Designing a minibinder against a DUF2004 domain-containing protein

A phenylalanine on one of the target's helices marked the binding site, beside a set of strands whose nonpolar side chains were bordered by charged residues. The target was a DUF2004 domain-containing protein from Flavobacteriaceae, and the binder was a 64-residue minibinder that faced it with two helices. All structures and outcomes were computed, and none was tested by experiment.

Target sequence: MKIIDTFAVVEESLYSVQYDTEATHEFAKCFELWNDPVYLREFFEQHQEDLDNVFWNGITIDEAIIKTREDAKLFEQELLEIAELGKTERLETLSTLFEPLSTGVIEDYEKDKAKGIIKPSWLRIYAIRVDVNLFVVSGGAIKLTPTMNETDHLILELDKLEITKQFLLDEENDQLDFVESY

Starting binder: QLEELEEEFEALKKELRALYARLRQASENGEDPEERRELAREFISVFFRVIRVYREIEEEEEEQ

Folding the sequences together gives this model.
């Protein structure tokens, strides 16, 4: 898997990579899939054990599809709006929507509880933070588990972050800002 | 030639990494947003160039 192109989602602010295995860039791919009820049904049927986790309060697959489509619409709108707004840095920037990627130290449940979030989203956009309002999207996923290391599709997102990292970092510098938004 | 493309790719990656490090430094030092935006434009331009050269390398390898 290798990067073959990069697209401006919002000029000067939000960029997204395309891998050789994909027909489009990751930002567009994610939001197309998260609005596709055929894809979502297959995904939730394949991951039903994780969906049955007590976290999700017995949500059915049909309810999960509706939730995902509703959450995806709001998430995409917010990302695009904040990316544009953040160009002046006078108000919010994309940095208010992204936080450092937690890879098993602090579970999402604890972070949501600390923020007072009552209806958590399972949608994630993964990116490299280059500056306060300059982000390069490497991928995204539906995250039903508390941490990234629990399923193959989330482990793949970590690999995609590493591939994107290859173009951005000095090999001697470990201060890469892997970030996630939800 | 493939060899020249590979040399350009490595040079552009070094430039990209230097721009990334420079942007991190400018953010930490609280430098002016307009100056950081100029650095960001240069970063993105080089990033697109890195990927373009990479594709050219892949195309040359496939022709062989």
């Amino acid at each position: 898997m290798k990067i073959i192109d990069t697209f401006a989602v919002v000029e000067e602010s939000l960029y997204s990579v395309q891998y050789d295995t994909e027909a489009t860039h990751e930002f567009a791919k994610c939001f197309e899939l998260w609005n596709d009820p055929v894809y979502l049904r297959e995904f939730f049927e394949q991951h039903q054990e994780d969906l049955d986790n007590v976290f999700w309060n017995g949500i059915t697959i049909d309810e999960a599809i509706i939730k995902t489509r509703e959450d995806a619409k709001l998430f995409e709108q917010e990302l695009l709006e904040i990316a544009e707004l953040g160009k002046t840095e006078r108000l919010e920037t994309l940095s208010t929507l992204f936080e450092p990627l937690s890879t098993g130290v602090i579970e999402d449940y604890e972070k949501d509880k600390a923020k007072g979030i009552i209806k958590p989203s399972w949608l994630r956009i993964y990116a490299i933070r280059v500056d306060v309002n300059l982000f390069v999207v490497s991928g995204g996923a539906i995250k039903l588990t508390p941490t990234m290391n629990e399923t193959d599709h989330l482990i793949l997102e970590l690999d995609k972050l590493e591939i994107t990292k290859q173009f951005l970092l000095d090999e001697e510098n470990d201060q890469l800002d892997f970030v996630e938004s939800y | 030639q493939l060899e020249e493309l590979e040399e350009e790719f490595e040079a552009l990656k070094k430039e990209l990494r230097a721009l990334y490090a420079r942007l991190r430094q400018a953010s930490e030092n609280g430098e002016d947003p307009e100056e950081r935006r100029e650095l960001a434009r240069e970063f993105i331009s080089v990033f697109f160039r890195v990927i373009r050269v990479y594709r050219e390398i892949e195309e040359e390898e496939e022709e062989q």

Every substitution was made in the binder. Each variant was built on and compared with the parent, the best design up to that point.

1. There was reason to expect that arginine 17 to isoleucine, with serine 27 to tyrosine, made binding much weaker. Arg17 had hydrogen-bonded to the backbone of target Leu169 and lain against target Asp170, while Ser27 had only grazed the target. The variant could not be placed reliably, so neither substitution could be singled out. The parent stayed.

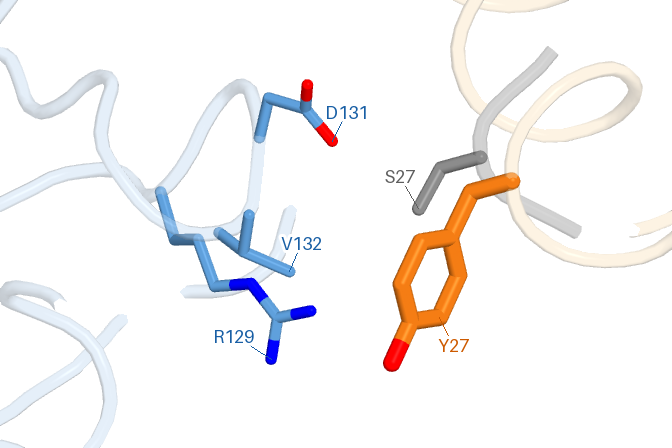
Serine 27 to tyrosine near target Arg129, Asp131 and Val132, with the old side chain in gray, the new in orange and target residues in blue. Dashes in these pictures mark polar contacts in a single prediction; the text goes by what most predictions agree on, which may be fewer bonds.

2. In the prediction, alanine 40 to isoleucine rendered the binder stickier. Alanine had hardly reached target Leu134, whereas isoleucine rested against it and target Glu12, and binder Phe43 also reached Leu134. Filling this space with a nonpolar side chain apparently outweighed losses elsewhere, including the salt bridge from binder Arg36 to target Glu89. This variant became the parent.

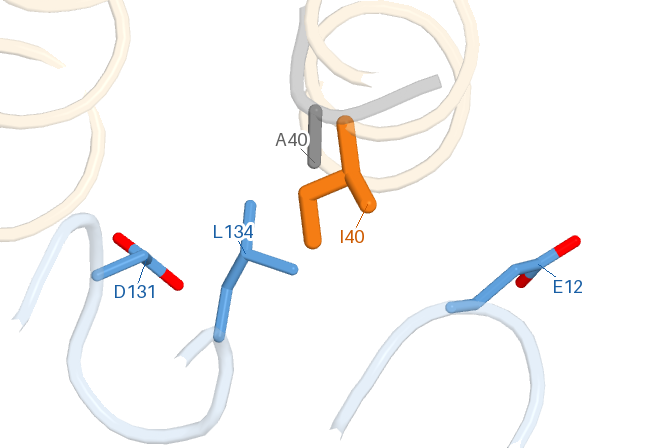
Alanine 40 to isoleucine, with target Glu12, Asp131 and Leu134.

3. Relative to the parent, tyrosine 54 to histidine left the predicted interaction about the same. Both rings lay against target Phe167, suggesting that the smaller one sufficed. The substitution was not kept here.

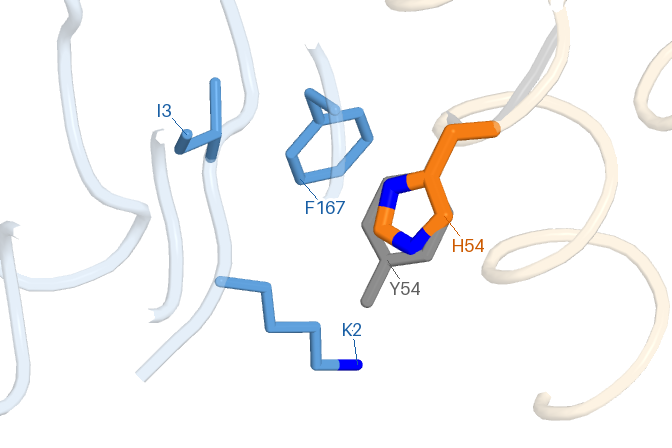
Tyrosine 54 to histidine, with target Lys2, Ile3 and Phe167.

4. Following isoleucine 40 to leucine, the binder was predicted to bind far more weakly. Leucine kept target Leu134 but lost target Glu12, and the binder shifted on the target. The two side chains are isomers, so shape probably mattered, with isoleucine's branch near the backbone fitting better. Ile40 stayed.

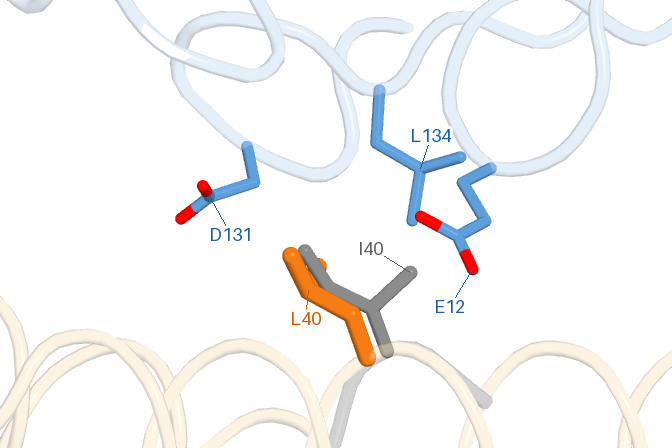
Isoleucine 40 to leucine, with target Glu12, Asp131 and Leu134.

5. The arginine 17 to lysine variant was modelled as roughly equivalent to the parent. Arginine had leaned on target Leu169, while lysine found no lasting partner. That contact therefore seemed dispensable, at least with the positive charge preserved. Arg17 stayed.

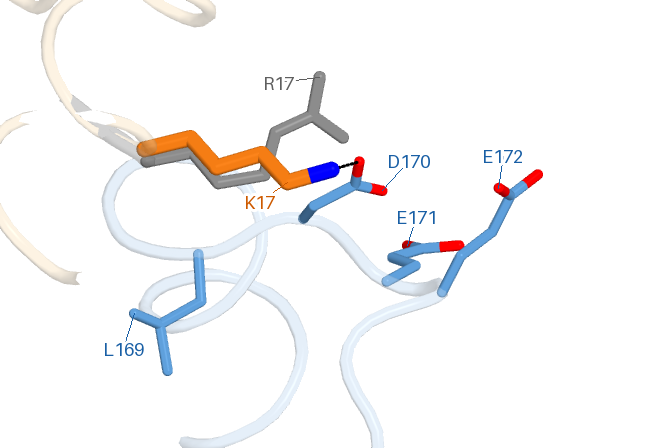
Arginine 17 to lysine, with target Leu169, Asp170, Glu171 and Glu172.

6. There was reason to expect that proline 33 to leucine, with tyrosine 54 to histidine, made binding stronger. Proline had held no lasting contact, but leucine settled against target Thr88 and Glu89, and nearby binder Arg36 regained its salt bridge to Glu89. His54 kept target Phe167 and hydrogen-bonded to the backbone of target Ile3, although binder Ile40 lost target Leu134. Since His54 alone had changed little, the gain probably came from Leu33 or from the pairing. Both passed into the new parent.

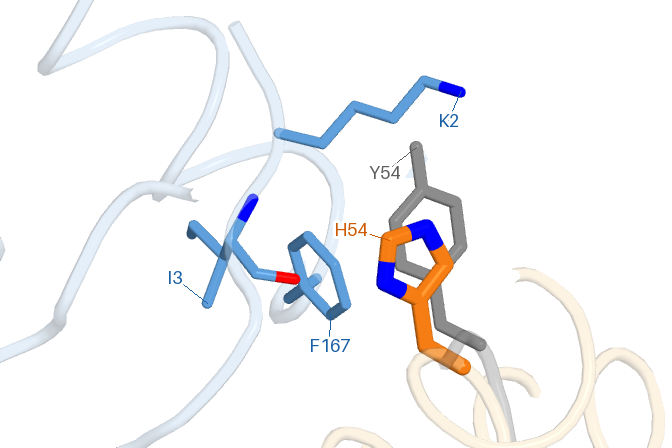
Tyrosine 54 to histidine, with target Lys2, Ile3 and Phe167.

7. In the prediction, phenylalanine 47 to leucine, with phenylalanine 48 to histidine, rendered the binder less sticky. Phe47 had spanned target Thr6, Val136 and Leu168, of which leucine kept only Leu168. Phe48 had covered target Thr6 and Tyr15, whereas histidine merely brushed Thr6. Smaller side chains seemed to leave the strands poorly covered, despite new hydrogen bonds from binder Lys13 to the target backbone. Neither was kept.

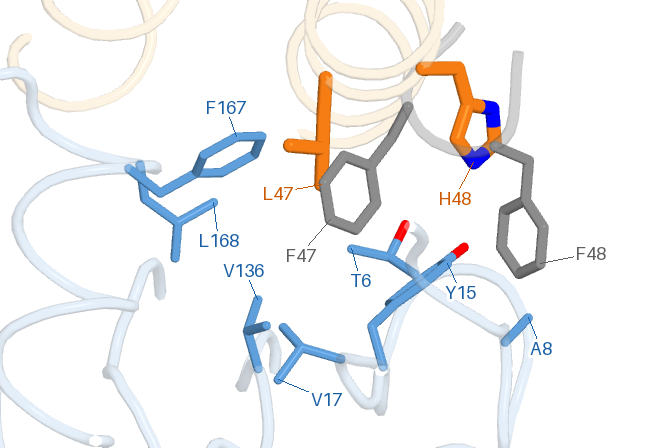
Phenylalanine 47 to leucine and phenylalanine 48 to histidine, with target residues including Thr6, Tyr15, Val136 and Leu168.

8. Relative to the parent, serine 27 to arginine, with phenylalanine 47 to leucine, made the predicted interaction much weaker. No dependable binding arrangement emerged. Losing the Phe47 ring may have hurt, as may placing a long positive side chain near target Arg129, but the effects could not be separated. The parent stayed.

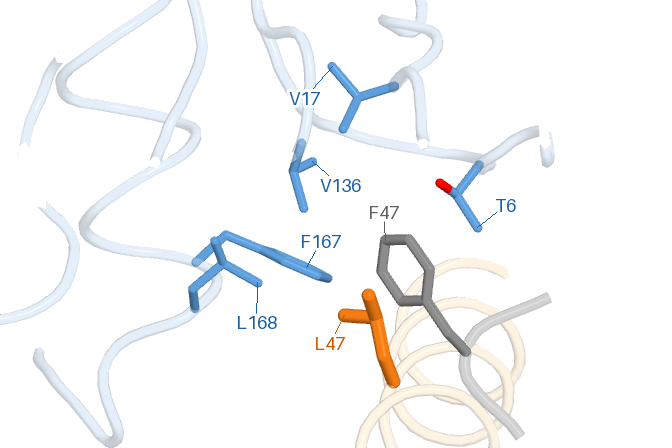
Phenylalanine 47 to leucine, with target Thr6, Val17, Val136, Phe167 and Leu168.

9. Following leucine 23 to phenylalanine, the binder was predicted to bind more weakly. Leucine had only skimmed target Val130 and Asp131, while the ring pressed against both and target Leu134. Binder Ile40 gained contacts too, but binder Ile44 lost Leu134 and binder Arg36 lost target Glu89. The added bulk may have disturbed its neighbors' fit, and Leu23 stayed.

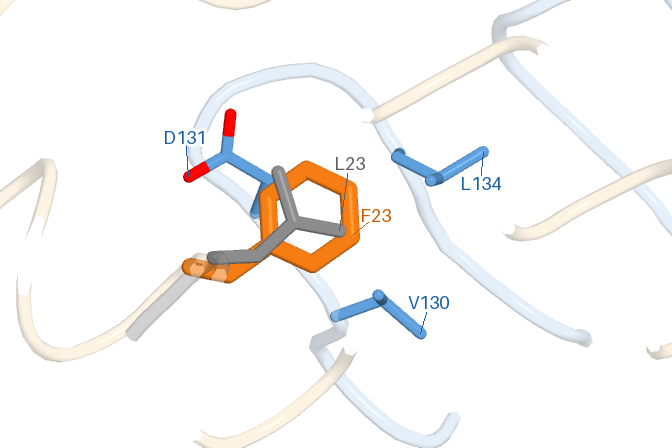
Leucine 23 to phenylalanine, with target Val130, Asp131 and Leu134.

10. The variant combining serine 27 to arginine and isoleucine 51 to alanine was modelled as a severely compromised binder. Arg27 formed a salt bridge with target Asp131, but Ala51 lost isoleucine's contacts with target Ile3 and Asp5, and the binder moved. The new charge pair evidently did not compensate, and neither substitution was kept.

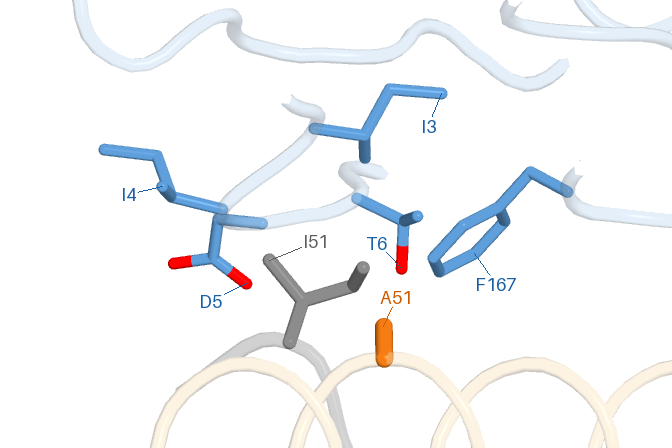
Isoleucine 51 to alanine, with target Ile3, Ile4, Asp5, Thr6 and Phe167.

11. There was reason to expect that isoleucine 51 to alanine alone made binding weaker. Alanine still met target Thr6 and Phe167 but again fell short of target Ile3 and Asp5, suggesting that a larger side chain was needed to bridge strand and helix. The loss was milder than in variant 10, implying that Arg27 had added harm there despite its salt bridge. Ile51 stayed.

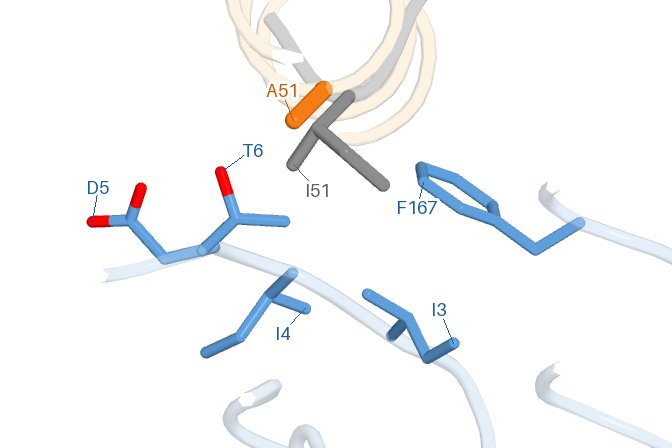
Isoleucine 51 to alanine, with target Ile3, Ile4, Asp5, Thr6 and Phe167.

12. In the prediction, tyrosine 20 to phenylalanine, with histidine 54 to tyrosine, rendered the binder far less sticky. Phe20 kept target Val130 and Leu169 and reached target Glu110, but without a hydroxyl it lost the hydrogen bond to target Asp177. Tyr54 exchanged target Ile3 and Phe167 for a hydrogen bond to target Lys2. Binder Leu33 and Arg36 also let go of target Glu89. Either substitution could have contributed, and the parent stayed.

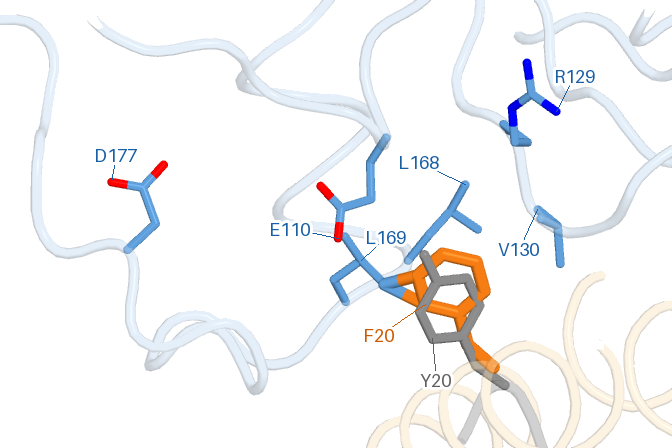
Tyrosine 20 to phenylalanine, with target residues including Glu110, Val130, Leu169 and Asp177.

13. Relative to the parent, arginine 55 to lysine left the predicted interaction essentially unchanged. Arginine had hydrogen-bonded to the backbone of target Ile4 and formed a salt bridge with target Asp5, while lysine only brushed Ile4. These polar contacts may have been worth little because water competes for such groups. Arg55 stayed.

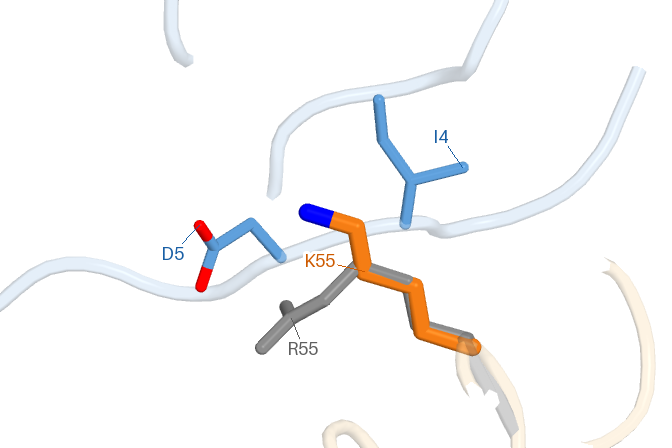
Arginine 55 to lysine, with target Ile4 and Asp5.

14. Following leucine 23 to methionine, the binder was predicted to bind more weakly. Both side chains only skimmed target Val130 and Asp131, so local contacts did not explain the result. Binder Leu33 lost target Thr88 and Glu89, and binder Arg36 lost its Glu89 salt bridge, as in variant 9. Leucine may have helped position these residues, and it stayed.

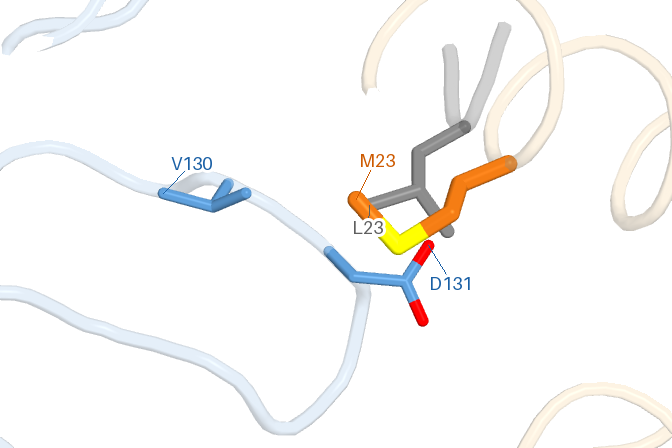
Leucine 23 to methionine, with target Val130 and Asp131.

15. The variant combining arginine 17 to valine and tyrosine 20 to aspartate was modelled as a badly compromised binder. It had no trustworthy placement. Both original residues had rested on target Leu169, and aspartate replaced a ring with a negative charge that might repel target Asp177. Neither substitution was tested alone, and neither was kept.

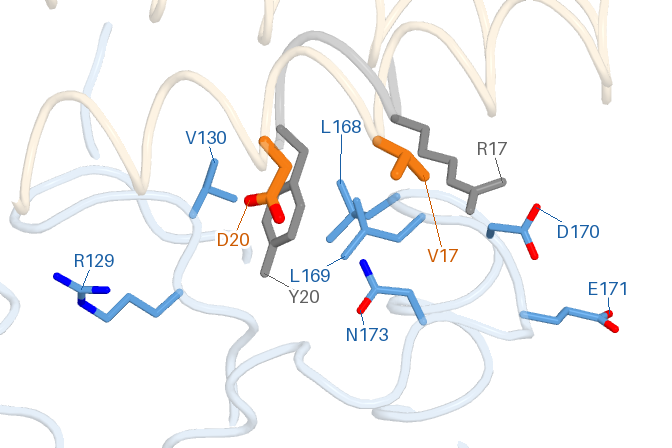
Arginine 17 to valine and tyrosine 20 to aspartate, with target residues including Val130, Leu168, Leu169 and Asp170.

16. There was reason to expect that phenylalanine 48 to histidine alone made binding weaker. The smaller, more polar ring only grazed target Thr6 and Tyr15, which phenylalanine had covered, and a new salt bridge from binder Arg17 to target Asp170 did not compensate. This substitution could thus account for at least part of the loss in variant 7. Phe48 stayed.

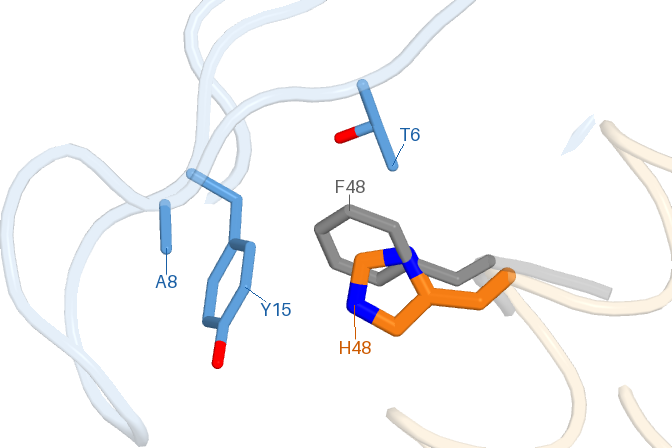
Phenylalanine 48 to histidine, with target Thr6, Ala8 and Tyr15.

17. In the prediction, tyrosine 20 to phenylalanine, with histidine 54 to phenylalanine, rendered the binder less sticky. Phe20 reached target Glu110 and Ile128 but again lacked the bond to target Asp177. Phe54 rested on target Lys2 instead of Ile3 and Phe167, and binder Leu33 and Arg36 again released target Glu89. As in variant 12, lost hydrogen bonds were a plausible cause, though neither position was isolated. The parent stayed.

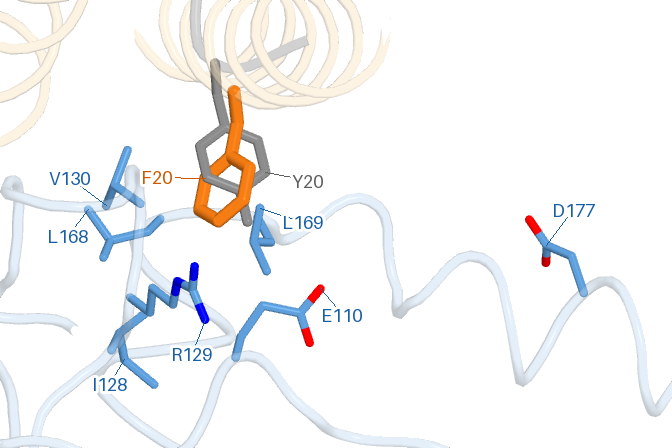
Tyrosine 20 to phenylalanine, with target residues including Glu110, Ile128, Val130 and Asp177.

The best design was variant 6, carrying proline 33 to leucine, alanine 40 to isoleucine and tyrosine 54 to histidine. Its interface was modelled with confidence, and it was predicted to bind far better than the starting design.

Final binder: QLEELEEEFEALKKELRALYARLRQASENGEDLEERRELIREFISVFFRVIRVHREIEEEEEEQ

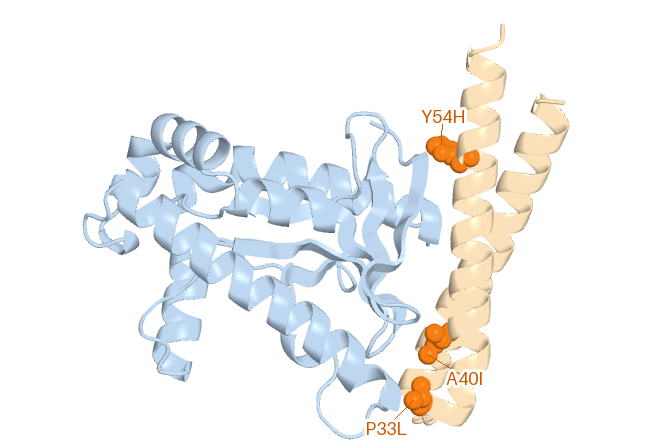
The final complex, with the target in pale blue, the binder in pale orange and side chains that differ from the start as orange spheres.

Overall, the predictions favored large nonpolar side chains along the binder's second helix: Phe48 over target Thr6 and Tyr15, Ile51 between target Ile3 and Phe167, and probably Phe47 against target Val136 and Leu168. Position 40 favored isoleucine over alanine or leucine, although its contacts varied between models.

Around this core, the favored design placed Leu33 and Arg36 at target Glu89, His54 at target Ile3 and Phe167, and Tyr20 at target Val130, Leu169 and Asp177, though the evidence for these came largely from paired substitutions. Lysine served about as well as arginine at binder positions 17 and 55.

The predictions argued against shrinking the nonpolar core, replacing binder Leu23 with phenylalanine or methionine, and probably enlarging binder Ser27. They did not reward an added contact or salt bridge when the surrounding fit was lost.